# Nanobody variants against a Caudoviricetes DUF1825 protein

A single arginine stands out among the methionines, leucines and glutamines of the largely helical binding site on the target, a DUF1825 domain-containing protein from Caudoviricetes. The binder is a 118-residue nanobody (VHH). All structures and effects on binding are computed predictions, not measurements.

Target sequence: MSDFFKNEMVRGDIQEMAELQQYCMRAMMTFPALSPEKQYEYFDVLMTLIEKQKIFYTRLTLSDDEEAKEMLKSMRDGALLLGAEPGENLLEMFDDLLTKVEKMRAEAQRRMDA

Starting binder sequence: EVQLVESGGGVVQPGGSLRLSCAASGFTYSLYLPYWYRQAAGIERELIATIGFGGMTDYVDSVKGRFTISRDNSENTMYLQMNSLRAEDTGLYYCARGAMINGIETYWGQGTLVTVSS

Computed backbone of the complex, before any changes:
């Protein structure tokens, strides 16, 4: 593990994001049974996760570390799998993804109000 | 190159046990969450077990109490202990490394076959 990833703040950020990831995966295990309220909460947590990754991305880009480059690739692959438009700029991909997830959260809100 | 290699599959009778292993290479294993999936014939892959960095585990209902996921960061290896196996547990078992963004794994192993038959 490189010195960049040995930093306590960096490891703390990774752990926070991982906890949100685990929450989202747990929600997916029961997704067909989720109420509109729970779907809203899922999208809310997912948006929080994406925002944290967007901020963490900037720390990764300041590093020449090979493990940081691999993590950037993982973030790009995940964004694409969640429906982001392909692009060279990962920040633009995160913003596109946030816009798409925000629309899904708004739809869940409408179902709550119906 | 990111690689995940499953092993430990085989043929076992109902009520038997198997321990699956997933050896990881080409990345720093302790930075990522690992998952176990399985796929029965004609069915899409099913997420069956997860483990968080603090050791908190989650399982799909059909395996709760019978399967135990664990990880060894010093060996870059994840395990799935499968007890009280049933015919419906037959399938290919895959380990995966998740993306940093939710819900979707980006790397898979080749799978190890588990057959539960009398």
């Amino acid at each position: 593990m490189s010195d960049f990833f040995k930093n306590e703040m960096v490891r703390g950020d990774i752990q926070e994001m991982a906890e949100l990831q685990q929450y989202c995966m747990r929600a997916m295990m029961t997704f067909p049974a989720l109420s509109p309220e729970k779907q809203y909460e899922y999208f809310d947590v997912l948006m929080t996760l994406i925002e944290k990754q967007k901020i963490f991305y900037t720390r990764l880009t300041l590093s020449d570390d090979e493990e940081a480059k691999e993590m950037l690739k993982s973030m790009r692959d995940g964004a694409l799998l969640l429906g982001a438009e392909p692009g060279e700029n990962l920040l633009e991909m995160f913003d596109d993804l946030l816009t798409k997830v925000e629309k899904m959260r708004a739809e869940a809100q409408r179902r709550m109000d119906a | 190159e990111v690689q995940l290699v499953e092993s430990g599959g085989g043929v076992v009778q109902p009520g038997g046990s198997l321990r699956l292993s997933c050896a990881a290479s080409g990345f720093t294993y302790s930075l990522y969450l690992p998952y176990w999936y399985r796929q029965a014939a004609g069915i899409e892959r099913e997420l069956i077990a997860t483990i968080g960095f603090g050791g908190m585990t989650d399982y799909v209902d059909s395996v709760k109490g019978r399967f135990t996921i664990s990880r060894d960061n010093s060996e870059n290896t994840m395990y799935l202990q499968m007890n009280s196996l049933r015919a419906e547990d037959t399938g290919l078992y895959y380990c995966a490394r998740g993306a940093m963004i939710n819900g979707i794994e980006t790397y898979w192993g080749q799978g190890t076959l588990v057959t539960v038959s009398s």

Numbering is sequential along each chain and follows no antibody scheme. Residues belong to the binder unless assigned to the target. Each candidate is compared with the parent sequence, the best design up to that point.

## 1. F53→A + N102→L

The outcome of F53→A + N102→L is a predicted gain in binding. In CDR3, N102 only grazes a mostly nonpolar pocket, whereas leucine packs against target I50 and L97 and forms a backbone hydrogen bond to target Q53. In CDR2, alanine gives up the packing of F53 against target I14, Q15 and A18. Better pocket filling may outweigh that loss, although neither substitution is isolated. Both enter the parent sequence.

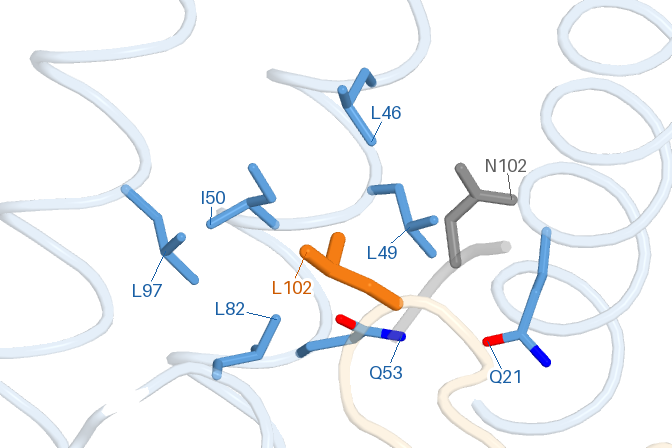
N102→L, with the old side chain gray, the new one orange, and target residues including I50, Q53 and L97 blue. Here and below, any dashes link polar atoms that lie close in one sampled model; only those that persist from model to model count as bonds in the text.

## 2. Y35→L + R97→L

Swap in Y35→L + R97→L and the nanobody ends up a far weaker binder in the prediction. In the parent, Y35 of CDR1 hydrogen-bonds to target Q21 and rests on target M25, while R97 of CDR3 forms a salt bridge with target E70. Leucine can supply neither polar interaction, a plausible cause, but the candidate has no reliable modelled placement.

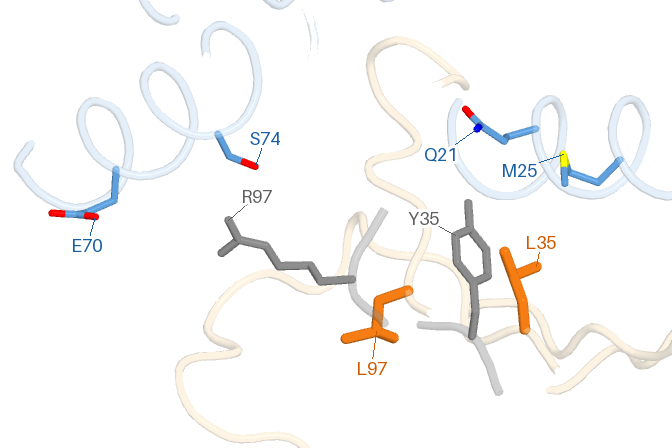
Y35→L + R97→L beside target Q21, M25, E70 and S74.

## 3. M56→S + T106→W

According to the model, M56→S + T106→W likely diminishes binding sharply. M56 of CDR2 hydrogen-bonds through its backbone to target Q22, and T106 of CDR3 lies against target D77. Serine could in principle keep the backbone bond, while tryptophan may crowd the target helix. The predicted complex is too uncertain to assign the loss to either.

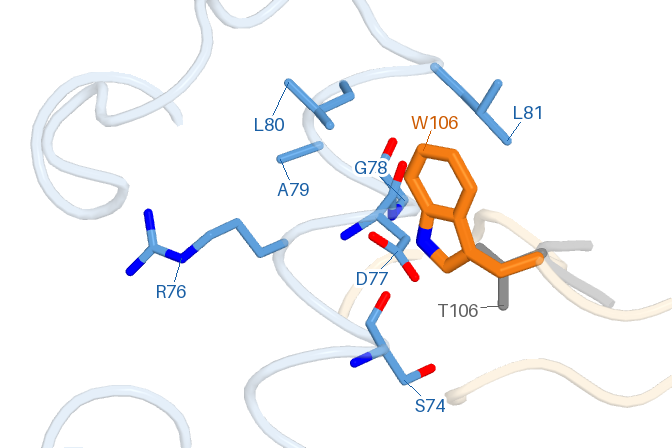
T106→W, overlaid on the parent's pose, near target S74, D77 and L81.

## 4. E105→P

The result of E105→P is a computed gain in binding. Both residues at this CDR3 position merely brush target L81, so the contacts do not explain the improvement. Proline may stiffen the loop, or removing a negative charge may help. The substitution is carried forward.

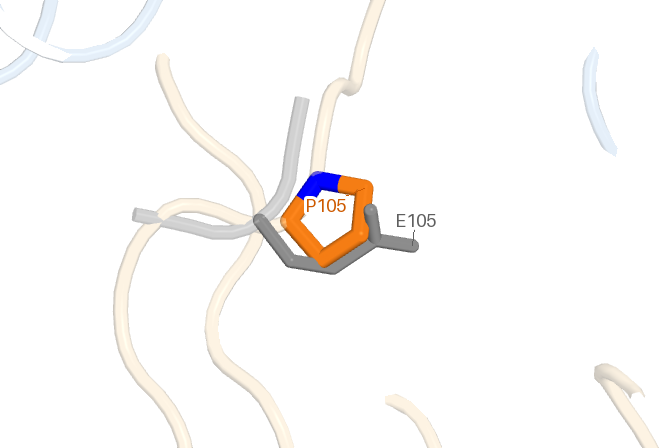
E105→P, with no target residue close enough to draw.

## 5. L33→F + M100→L

With L33→F + M100→L, predicted binding ends up far weaker. In CDR1, phenylalanine meets target A18 and Q21 as L33 does. In CDR3, L100 keeps the methionine's contacts and adds target F56. Elsewhere, however, T28 loses its hydrogen bond to target E67, L31 leaves target M71, and G52 loses its backbone bond to target Q22. The new side-chain shapes may push neighbouring parts of the binder out of position.

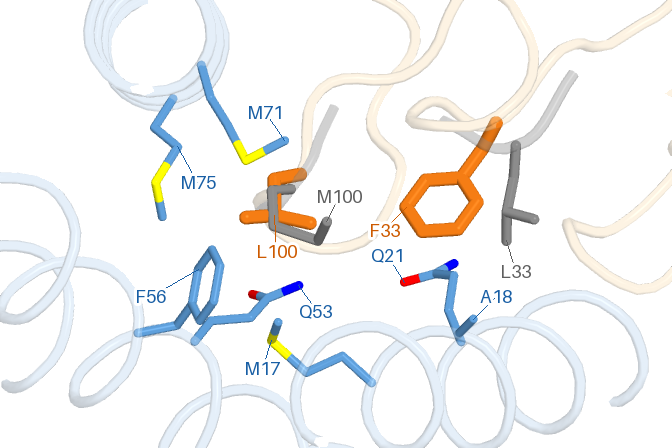
L33→F + M100→L among target residues including A18, Q21, F56 and M75.

## 6. L102→F

The model suggests that L102→F likely diminishes binding. Phenylalanine keeps the leucine's packing against target I50, L82 and L97 and its backbone bond to target Q53, and also reaches target L46. These contacts do not account for the decline, though a rigid ring may fit this pocket less comfortably than leucine.

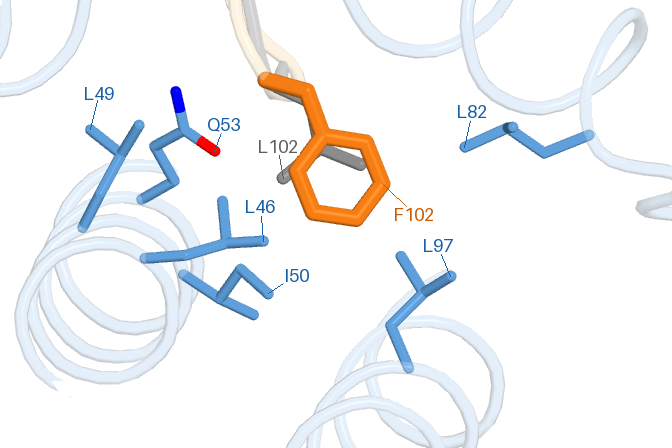
L102→F surrounded by target L46, L49, I50, Q53, L82 and L97.

## 7. T28→R

The outcome of T28→R is no real change in predicted binding. At this CDR1 position, arginine replaces a hydrogen bond to target E67 with a salt bridge and leans on target M1. Meanwhile, L33 shifts from target A18 to target Q22, and G52 loses its backbone bond to the latter. Gains and losses may cancel, and the parent keeps T28.

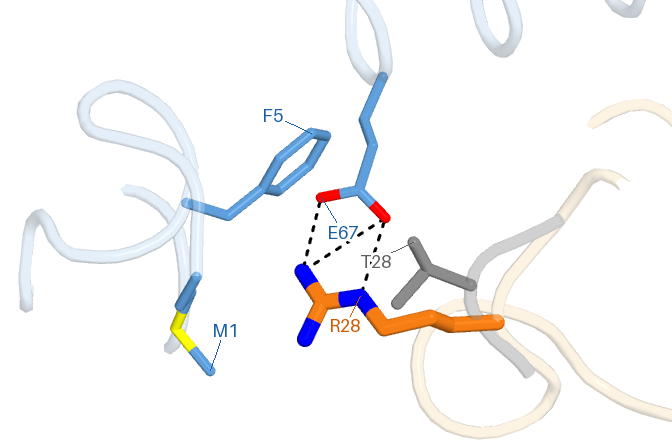
T28→R near target M1, F5 and E67.

## 8. Y35→S

Swap in Y35→S and the modelled binder ends up much weaker. The tyrosine ring covers target M25, which serine scarcely reaches, and T106 also loses contact with target D77. Aromatic rings pair well with methionine, so the missing ring is a likely cause. This reading also fits the candidate containing Y35→L.

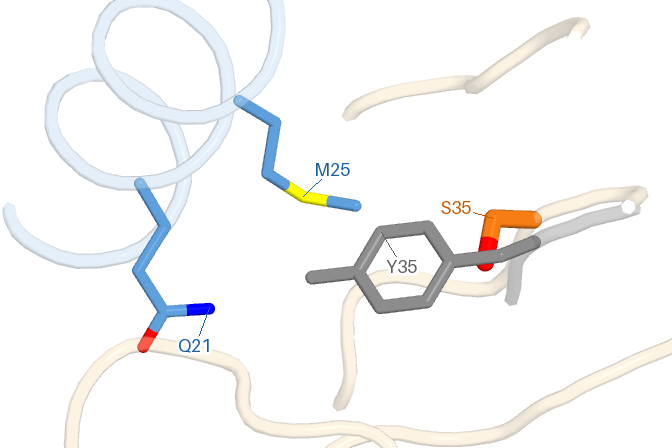
Y35→S beside target Q21 and M25.

## 9. T57→Y

From what the model says, T57→Y likely weakens binding. T57 of CDR2 makes only glancing contact with target Q22, and tyrosine finds no lasting partner. Both G52 and D58 lose their hydrogen bonds to target Q22, suggesting that the bulky ring acts indirectly by disturbing CDR2.

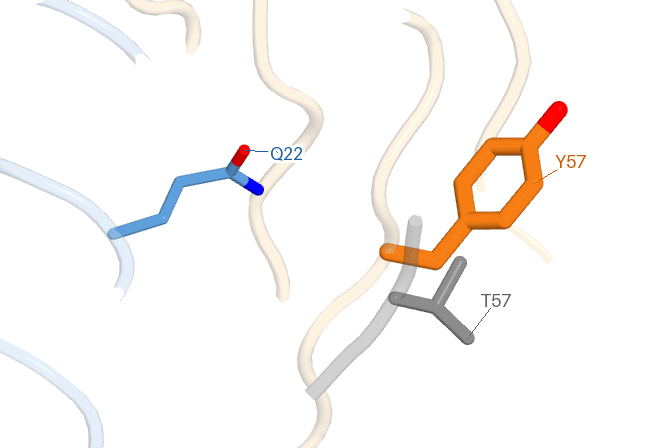
T57→Y near target Q22.

## 10. D58→Q + A99→Y

The result of D58→Q + A99→Y is a large predicted loss of binding. D58 of CDR2 hydrogen-bonds to target Q22 and forms a salt bridge with the site's arginine, target R26. A99 of CDR3 lightly touches target Q21 and S74. Glutamine removes the charge and tyrosine may not fit, but the model yields no dependable complex in which to check either explanation.

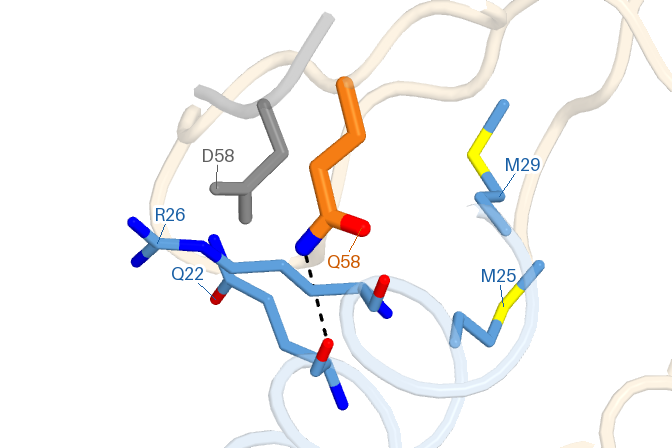
D58→Q beside target Q22, M25, R26 and M29.

## 11. Y32→E + D58→E

With Y32→E + D58→E, the nanobody is predicted to end up a far weaker binder. In CDR1, Y32 sits against target M71, whereas glutamate holds no stable contact. E58 preserves the salt bridge to target R26 but loses the hydrogen bond to target Q22. Hydrogen bonds from T28, G52 and R97 also disappear. A charge beside methionine, the longer acid at position 58, or both could be responsible.

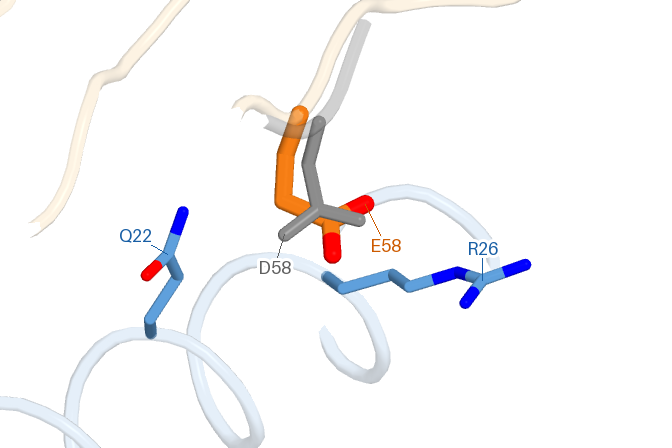
D58→E beside target Q22 and R26.

## 12. Y32→D + A99→Q

According to the model, Y32→D + A99→Q likely reduces binding greatly. An acid again replaces the ring that rests on target M71, and a larger residue again replaces A99 near target S74. The candidate cannot be placed with confidence, so lost packing and crowding remain conjectures.

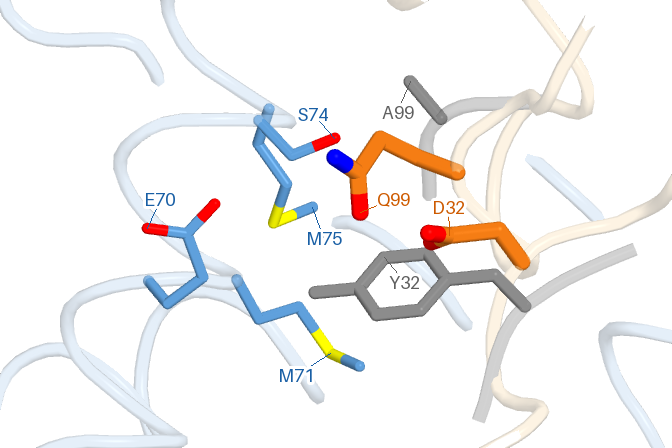
Y32→D + A99→Q, overlaid on the parent's pose, near target E70, M71, S74 and M75.

## 13. Y29→L + M56→N

The outcome of Y29→L + M56→N is essentially unchanged computed binding. Position 29 in CDR1 has no persistent target contact with either side chain. N56 loses the methionine's packing against target Q22 but retains the backbone hydrogen bond, which suggests that this packing is dispensable here. Neither substitution is adopted from this candidate.

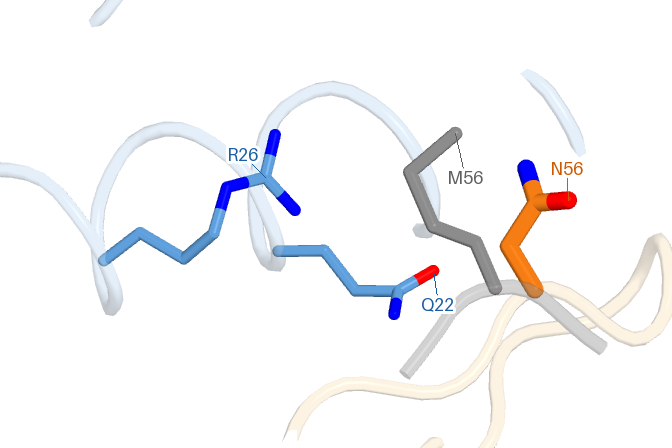
M56→N near target Q22 and R26.

## 14. D58→A

Swap in D58→A and predicted binding ends up weaker. Alanine still touches target R26 but forms neither the salt bridge to it nor the hydrogen bond to target Q22. In CDR3, M100 loses target M17 and L102 loses target L82. This single substitution supports a role for the carboxylate in anchoring CDR2.

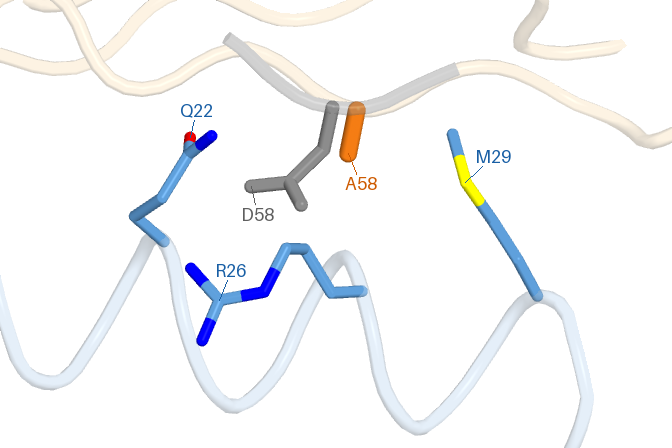
D58→A beside target Q22, R26 and M29.

## 15. L31→G

The model indicates that L31→G likely diminishes binding severely. L31 of CDR1 nestles against target F5 and M71, while glycine only skims target Q21. Neighbouring T28, Y32 and L33 lose their contacts with target E67, M71 and A18, respectively. Removing a nonpolar side chain and adding backbone flexibility probably loosens the whole loop.

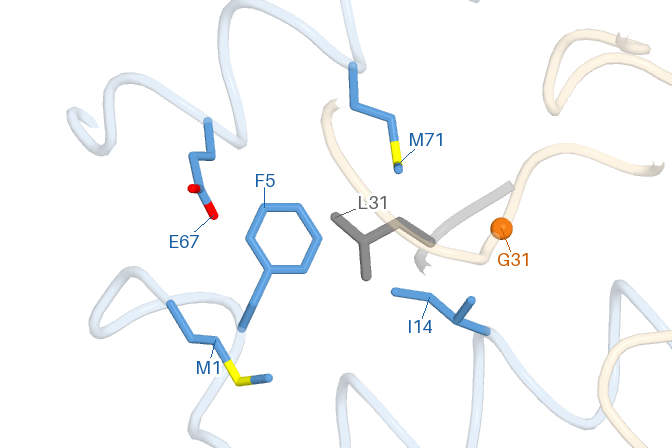
L31→G near target M1, F5, I14, E67 and M71.

## 16. Y29→L + P34→M

The result of Y29→L + P34→M is a large predicted gain in binding. Neither CDR1 position steadily contacts the target before or after, so the effect appears indirect. Y32 gains a hydrogen bond to the backbone of target M71, L33 moves from target A18 to target Q22, and A53 meets target I14. In exchange, L31 leaves target M71 and framework L47 leaves target M29.

Replacing proline may let the loop settle differently. The unchanged outcome of candidate 13, which also contains Y29→L, points that way, but P34→M is not tested alone. Both substitutions enter the parent sequence.

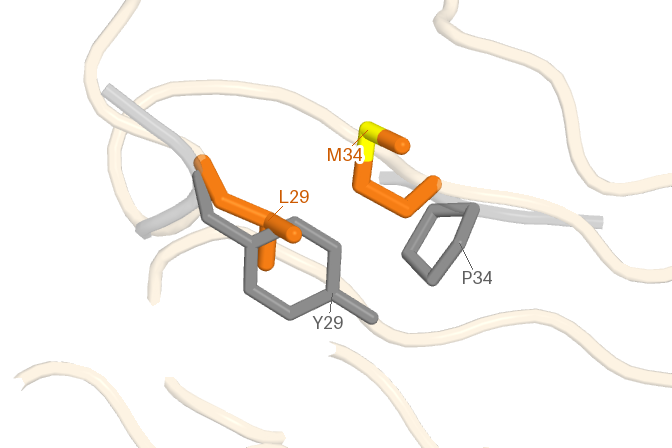
Y29→L + P34→M, with no target residue close enough to draw.

## 17. Y32→T + I104→L

With Y32→T + I104→L, modelled binding ends up weaker. Threonine loses the tyrosine's hydrogen bond and nearly all its contact with target M71. In CDR3, L104 keeps target L82 but gives up target L81. Either loss could explain the decline, and the parent sequence stands.

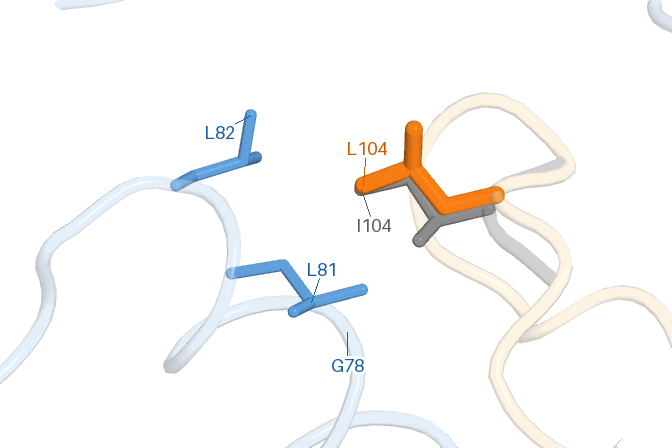
I104→L beside target G78, L81 and L82.

## Final design and target preferences

The best design is candidate 16, which carries Y29→L + P34→M + F53→A + N102→L + E105→P. Its interface is modelled with confidence, and it is predicted to bind far better than the start.

Final binder sequence: EVQLVESGGGVVQPGGSLRLSCAASGFTLSLYLMYWYRQAAGIERELIATIGAGGMTDYVDSVKGRFTISRDNSENTMYLQMNSLRAEDTGLYYCARGAMILGIPTYWGQGTLVTVSS

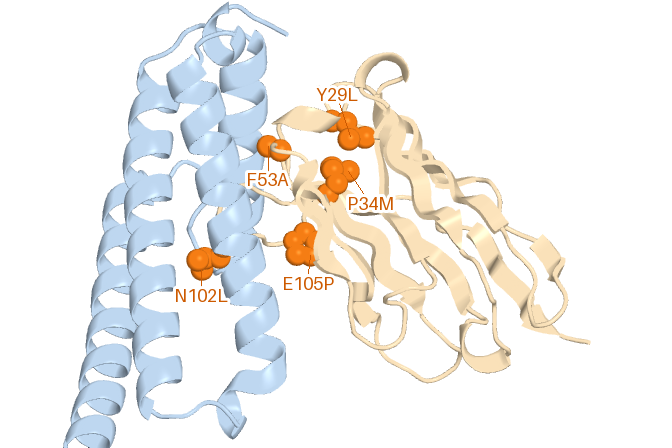
The final complex, with the target pale blue, the binder pale orange, and side chains that differ from the start as orange spheres.

The predictions favor a nonpolar CDR3 tip set among the target's helices. M100 meets target I14, M71 and M75, I101 reaches target L82, M93 and F94, and I104 covers target L81 and L82. At position 102, facing target I50 and L97, leucine is preferred to phenylalanine.

Around this core, they favor leucine at 31 against target F5, tyrosine at 35 against target M25, and aspartate at 58 opposite target R26. Tyrosine at 32 against target M71 and a small residue at 99 also appear preferred, although that evidence comes only from paired substitutions. Proline at 105 and the L29 and M34 pair help with little or no direct contact, possibly through loop shape, while position 28 accepts threonine or arginine.

The predictions argue against cutting back L31 or Y35, removing the charge at 58, and placing aromatic rings at 57 or 102. Less certainly, they also disfavor acids at 32 and bulk at 99.